# Designing a minibinder against thioredoxin

The target is thioredoxin from Bacteria candidate phyla.

Target sequence: MAMNLTDQNFDQEVKQFDGVVLVDFFAPWCGPCQMQAPIIDELAKEFSANDKVKIVKIDVDQSKTTASEFQVMSIPTLKIFKNGQVVDETMGLQNKDALVEKINQHLK

Starting binder sequence: SLEETARAFVEKFRDELRELVRNGDDEGFREFVLRLWVGVDEEDPVFQAFFEEVKRRIKEEIEAEQ

The two are predicted to dock like this:
């Protein structure tokens, strides 16, 4: 299950992580975000043994500082961080195979 | 659940949704609900169920004010 982040731990868990982090920016009122959520949990399970990949989520209503910092203007938004920097981004509902491919692309 | 998500959506956007219903702006209402559903066909049954639940909740609130 993907770890739920807040403004208080985002820097530590994402920016300071040595590897690739996929971040799911969501809100509980967002219909498509709720369709995305089980896919994100599957990714977290699939990558659980890879210590260079972290799959996390953050509620933009609870963590407004982080959402503003990365200019998240629509949800769902998925951002991929590598060694603390955004290297990829998608908006809207994404399937699992597409996200696996993107994660692996940035592991190289 | 879909009902819980629709309830949260109504709570978040109550003022906007009620204004659209009050003005009879059915197309604007649909567009407002649909705009987060990027790449999803509006005939998709999950969207349709969500849309109808949002609409039902807003209309019930307006009727209860009478």
């Amino acid at each position: 299950m993907a770890m739920n982040l807040t403004d208080q731990n985002f820097d530590q868990e994402v920016k300071q992580f040595d590897g690739v982090v996929l971040v799911d920016f969501f809100a509980p009122w967002c219909g498509p975000c709720q369709m995305q959520a089980p896919i994100i949990d599957e990714l977290a399970k699939e990558f659980s043994a890879n210590d260079k990949v972290k799959i996390v989520k953050i509620d933009v209503d609870q963590s407004k500082t982080t959402a503003s910092e990365f200019q998240v203007m629509s949800i769902p938004t998925l951002k991929i961080f590598k060694n603390g920097q955004v290297v990829d981004e998608t908006m809207g509902l994404q399937n699992k195979d597409a996200l696996v491919e993107k994660i692996n692309q940035h592991l190289k | 659940s879909l009902e819980e998500t629709a309830r949260a959506f109504v709570e978040k956007f109550r003022d906007e949704l009620r204004e659209l219903v009050r003005n009879g702006d059915d197309e604007g209402f649909r567009e407002f609900v649909l705009r987060l559903w990027v790449g999803v066909d509006e005939e998709d049954p999950v969207f349709q169920a969500f849309f109808e639940e949002v609409k039902r909740r807003i209309k019930e609130e307006i009727e209860a004010e009478q």

All structures and changes in binding described here come from computer prediction, with no laboratory measurement behind them.

## Round 1

Q: What does Ala8Leu do in the starting binder's first helix?

A: The calculation favors it. Ala8 touches only the target's Trp29, while leucine keeps that contact and also reaches the neighboring Pro28. The longer nonpolar side chain probably covers more of the hydrophobic surface these rings offer. The Leu8 design becomes the baseline, against which the next replacement is judged.

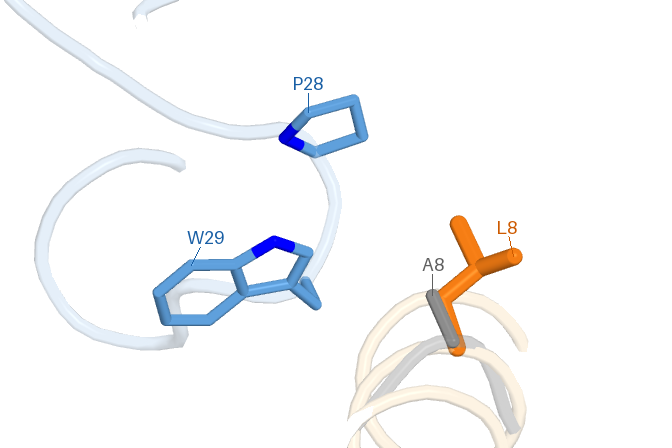
Ala8Leu beside target Pro28 and Trp29, with the old side chain in gray, the new one in orange and the target's residues in blue. The close-ups each come from a single predicted structure, whose polar contacts are dashed; the discussion ignores those that don't recur across predictions.

## Round 2

Q: What happens with Glu31Arg, a charge reversal in the binder's second helix?

A: Computed binding is essentially unchanged. Neither glutamate nor arginine makes a lasting contact with the target, so the charge probably has no partner there to attract or repel. The baseline keeps Glu31.

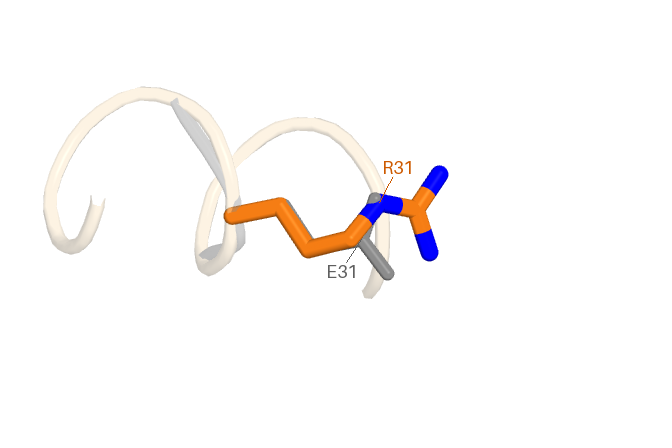
Glu31Arg, with no target residue near enough to be drawn.

## Round 3

Q: How does Trp37Met, in the loop after the binder's second helix, fare?

A: Computed binding goes down sharply. In the baseline, Trp37 lies against the target's Gly31, Pro32 and Met35. With methionine, the binder cannot be placed reliably on the target. Glycine's exposed backbone and proline's ring suit a broad, flat partner, which a thin, flexible side chain probably cannot imitate. Trp37 stays.

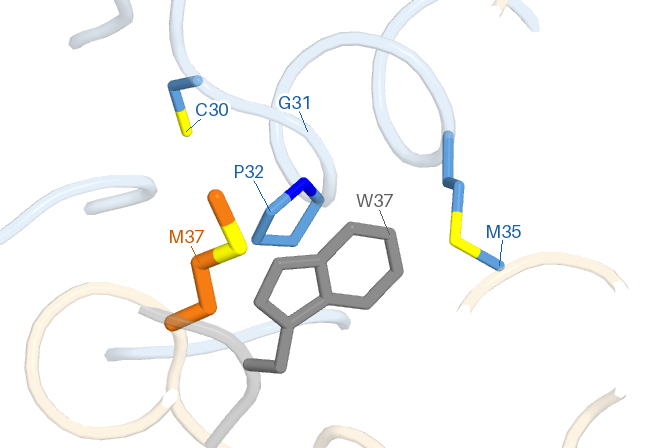
Trp37Met laid onto the earlier design's pose, near target Cys30, Gly31, Pro32 and Met35.

## Round 4

Q: What is the effect of Leu36Pro/Val38Tyr, in the binder's second helix and the adjoining loop?

A: The pair is disfavored by the calculation. Leu36 touches the target's Trp29, Cys30 and Pro32, and proline lets go of Cys30. Val38 only grazes target Met91, Gly92 and Leu93, whereas tyrosine settles against Met91 alone. Binder Val46 also loses its contact with target Met35. This round cannot separate the effects of the replacements, and neither is kept.

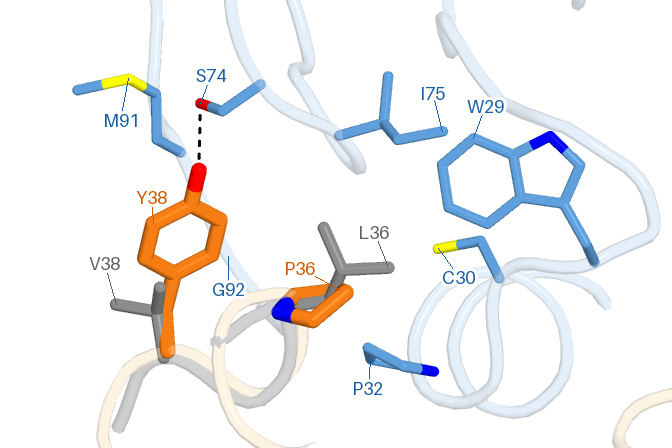
Leu36Pro/Val38Tyr with target Trp29, Cys30, Pro32, Ser74, Ile75, Met91 and Gly92.

## Round 5

Q: What does Leu36Arg do at the same site in the binder's second helix?

A: It leaves computed binding about level. Arginine keeps leucine's contact with target Trp29, perhaps because its hydrocarbon stem and flat charged tip can both lie against an aromatic ring. It gives up target Cys30 and Pro32, and binder Trp37 and Val46 lose touch with target Met35. The contacts do not explain why these losses cost so little. The baseline retains Leu36.

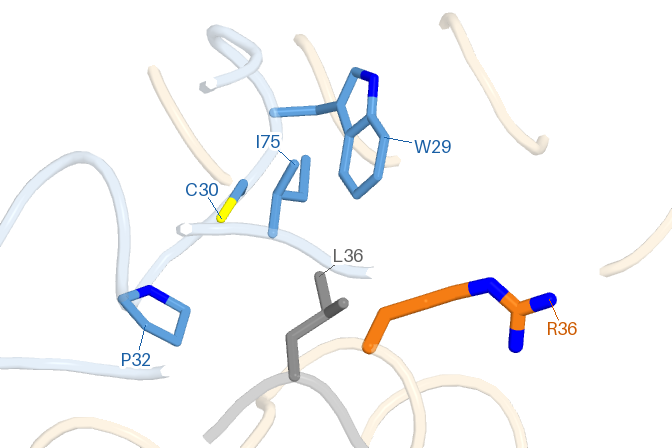
Leu36Arg near target Trp29, Cys30, Pro32 and Ile75.

## Round 6

Q: How does the calculation treat Phe50Asn, in the binder's third helix?

A: It strongly disfavors the replacement. Phe50 only brushes the target's Trp29 and Gly31, yet with asparagine no dependable binding arrangement emerges. Such light contact hardly explains the loss. One possibility is that the phenylalanine supports the binder's own hydrophobic core, a role that a small polar residue fills poorly. Phe50 stays.

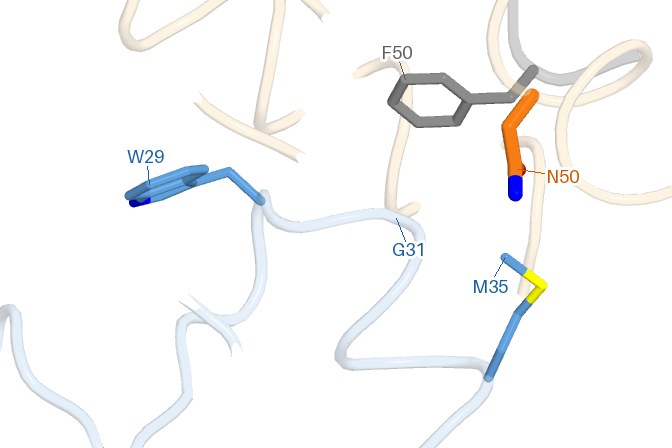
Phe50Asn near target Trp29, Gly31 and Met35.

## Round 7

Q: What follows from Leu8Phe in the binder's first helix?

A: Computed binding falls a long way. Phenylalanine touches the same target residues as leucine, Pro28 and Trp29, but binder Val46 loses its contact with target Met35. The rigid ring may fit this spot less well and shift the binder. Since leucine improves on alanine in the calculation and phenylalanine undoes that gain, shape seems to matter as much as hydrophobicity. Leu8 remains.

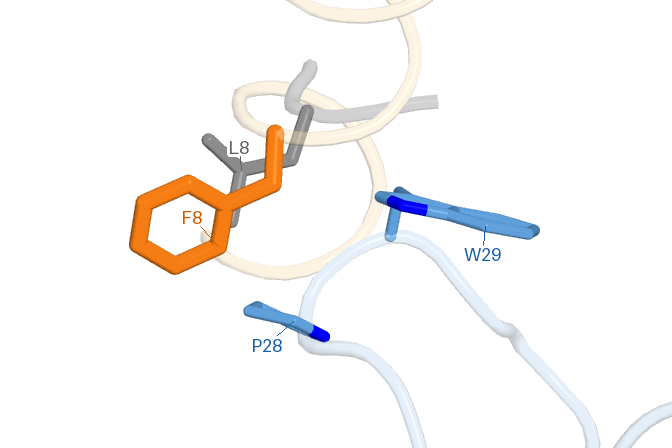
Leu8Phe beside target Pro28 and Trp29.

## Round 8

Q: What does Glu65Asp do near the end of the binder's third helix?

A: The calculation is indifferent to it. The replacement shortens the side chain while keeping its negative charge, and neither version engages the target consistently. The baseline is unchanged.

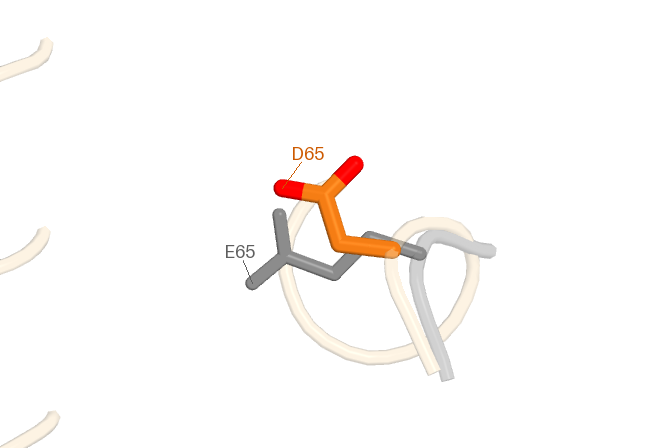
Glu65Asp, with no target residue within drawing range.

## Round 9

Q: How does Leu36His/Phe50Lys, in the binder's second and third helices, perform?

A: Computed binding drops steeply. The baseline has Leu36 against target Trp29, Cys30 and Pro32, with Phe50 lightly touching Trp29 and Gly31, but the variant has no trustworthy placement. Both replacements make hydrophobic positions more polar. Round 6 makes the loss of Phe50 a plausible cause, although histidine's share is unknown. Neither is carried forward.

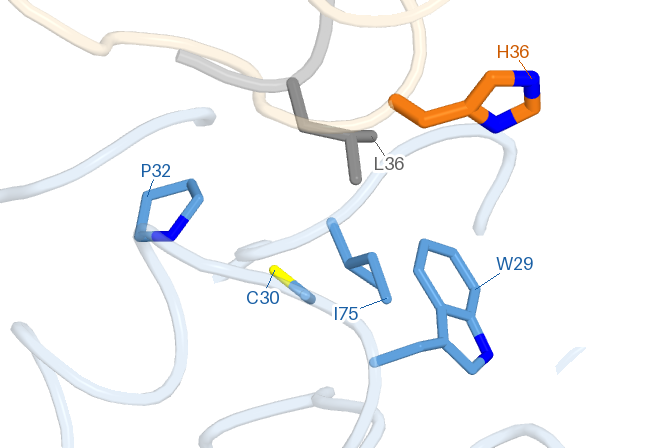
Leu36His near target Trp29, Cys30, Pro32 and Ile75.

## Round 10

Q: What about Leu8Val/Phe50Lys, in the binder's first and third helices?

A: This pair is heavily disfavored by the calculation. The model no longer settles on a position for the binder, so there are no reliable contacts to compare. Valine is shorter than Leu8, which reaches target Pro28 and Trp29, and lysine puts a charge in place of the Phe50 ring. Every variant lacking that ring fares badly, so the result says little about valine itself. The baseline stands.

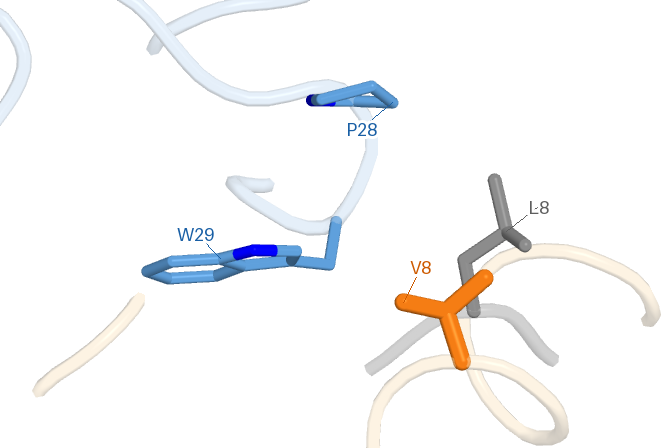
Leu8Val laid onto the earlier design's pose, beside target Pro28 and Trp29.

## Round 11

Q: What is the result of Thr5Tyr, early in the binder's first helix?

A: A large fall in computed binding. Thr5 sits against the target's Trp29 and Gln34, and with tyrosine the arrangement of the complex becomes uncertain. A compact, partly polar side chain suits a spot between an aromatic ring and an amide, and tyrosine may simply be too big for it. Thr5 is retained.

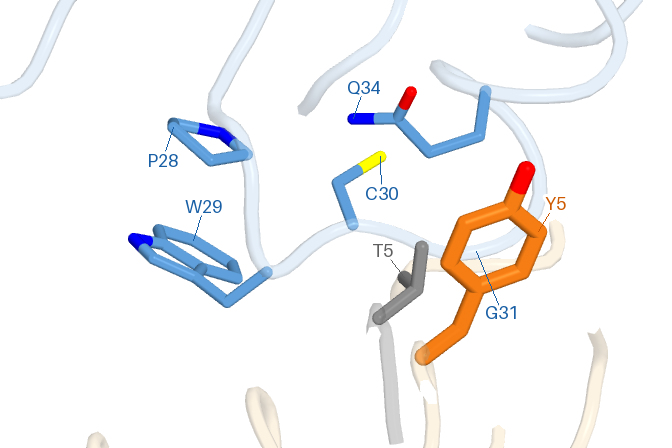
Thr5Tyr with target Pro28, Trp29, Cys30, Gly31 and Gln34.

## Round 12

Q: How does Leu8Tyr/Val40Ala, in the binder's first helix and the loop after its second, turn out?

A: The calculation disfavors it by a wide margin. Tyrosine still touches target Pro28 and Trp29, and neither valine nor alanine at position 40 has a stable target contact. However, binder Leu36 comes away from target Trp29, Cys30 and Pro32. This echoes round 7, where a ring at position 8 also accompanies a loss elsewhere, though Val40Ala may contribute. Both replacements are dropped.

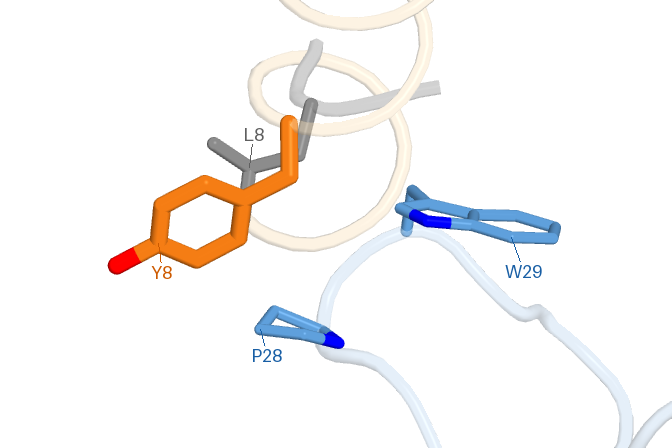
Leu8Tyr beside target Pro28 and Trp29.

## Round 13

Q: What does Leu36Pro/Val40Phe do in the binder's second helix and the following loop?

A: Computed binding goes up. Proline trades leucine's firmer contacts for glancing ones with target Trp29, Cys30, Pro32, Ile75 and Pro76. Where Val40 has no regular partner, phenylalanine rests against target Met35 and Leu93, while binder Val46 loses Met35.

Those nonpolar target residues suit an aromatic ring, and Pro36 also appears in the disfavored pair of round 4. Phe40 is therefore a plausible source of the gain, but it is never tested alone. Both replacements join Leu8 in the new baseline.

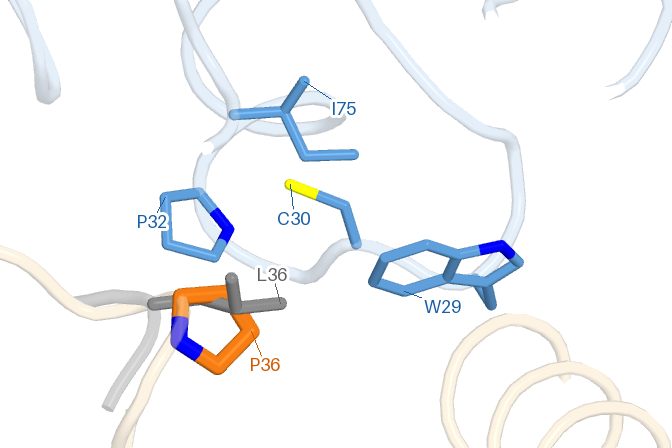
Leu36Pro near target Trp29, Cys30, Pro32 and Ile75.

## Round 14

Q: What happens when Pro36Trp is made in the binder's second helix?

A: The replacement is favored by the calculation. Proline's scattered, light touches give way to solid contact between tryptophan and the target's Trp29 and Ile75. The large ring system probably spans these hydrophobic residues better, and tryptophan also restores a backbone hydrogen-bond donor that proline lacks. The baseline now carries Leu8, Trp36 and Phe40.

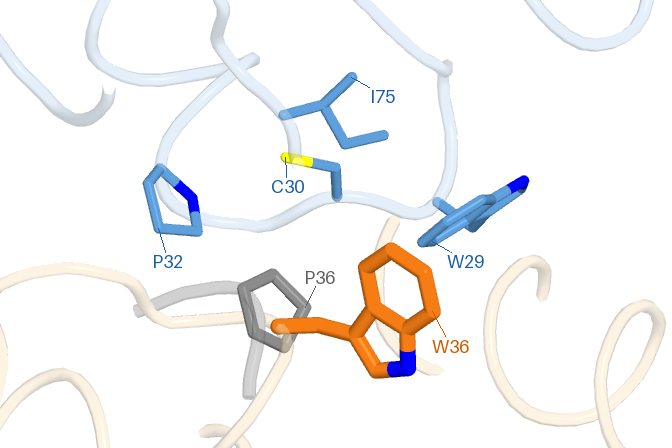
Pro36Trp with target Trp29, Cys30, Pro32 and Ile75.

## Round 15

Q: What does Trp37Phe do in the binder's loop?

A: Computed binding goes down a great deal. Phenylalanine touches target Gly31 and Pro32, just as tryptophan does in this baseline, so the contact partners alone do not explain the drop. Together with Trp37Met in round 3, the result suggests that the site needs the full breadth of tryptophan's fused rings. Trp37 stays.

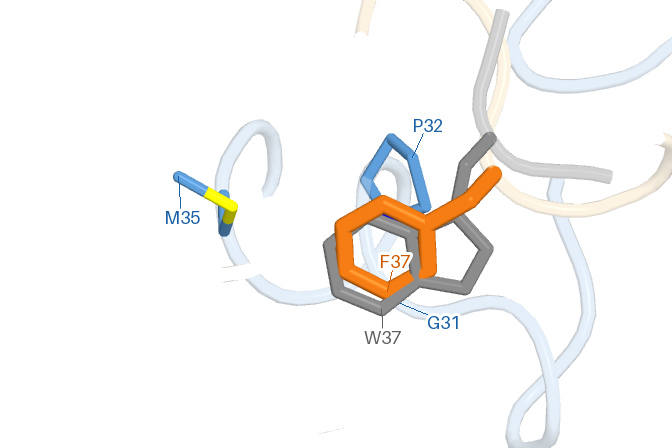
Trp37Phe near target Gly31, Pro32 and Met35.

## Round 16

Q: How does Phe9His/Lys12Met, in the binder's first helix, fare?

A: The calculation strongly disfavors the pair. Both positions still touch target Trp29, but histidine offers a smaller, more polar ring than phenylalanine. Methionine cannot form the salt bridge that Lys12 makes with target Asp61, although it also removes a positive charge close to target Lys64. The lost salt bridge, the altered ring or both may be responsible. The baseline keeps Phe9 and Lys12.

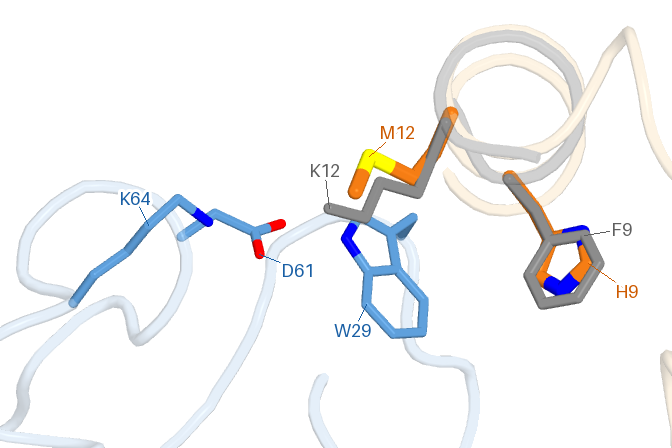
Phe9His/Lys12Met with target Trp29, Asp61 and Lys64.

## The best design

The best design is the baseline from round 14, which differs from the start by Ala8Leu/Leu36Trp/Val40Phe. Its computed binding is far better than the starting binder's, and its interface is predicted with confidence.

Final binder sequence: SLEETARLFVEKFRDELRELVRNGDDEGFREFVLRWWVGFDEEDPVFQAFFEEVKRRIKEEIEAEQ

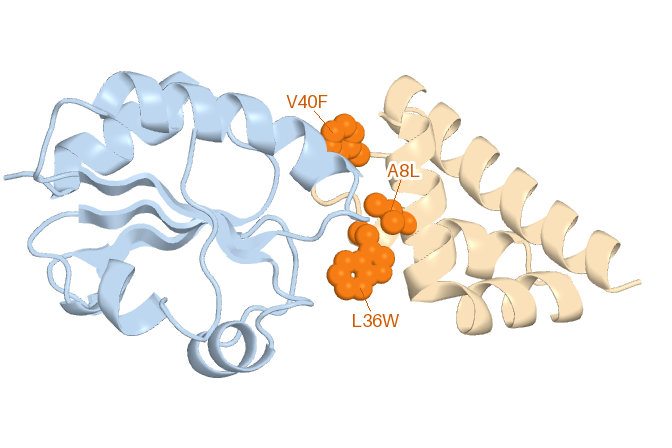
The whole final complex, with the target in pale blue, the binder in pale orange and the side chains that differ from the start as orange spheres.

## What this target wants from a binder

The predictions favor a binder that surrounds the target's Trp29 with closely fitting, mostly nonpolar side chains. Binder Thr5, Leu8, Phe9, Lys12, Phe13 and Trp36 all touch it. Position 5 does better with compact threonine than with tyrosine, and position 8 does best with a medium aliphatic residue, leucine, which also reaches target Pro28. Phe9 and Lys12, the latter paired with target Asp61, are best kept together. Position 36 is more tolerant, with tryptophan favored over proline as it spans target Trp29 and Ile75.

Next to this cluster, the predictions favor tryptophan at binder position 37, over target Gly31 and Pro32. Hydrophobic residues complete the interface: binder Phe40 meets target Pro32, Met35 and Leu93, binder Val38 meets Gly92, and binder Val46 meets Met35. Binder Phe50 appears important despite its slight contact with the target.

The calculations argue against aromatic rings at binder positions 5 and 8, smaller substitutes for Trp37, and polar or charged residues at position 50. The replacements tried at positions 31 and 65, away from the interface, make little difference to predicted binding.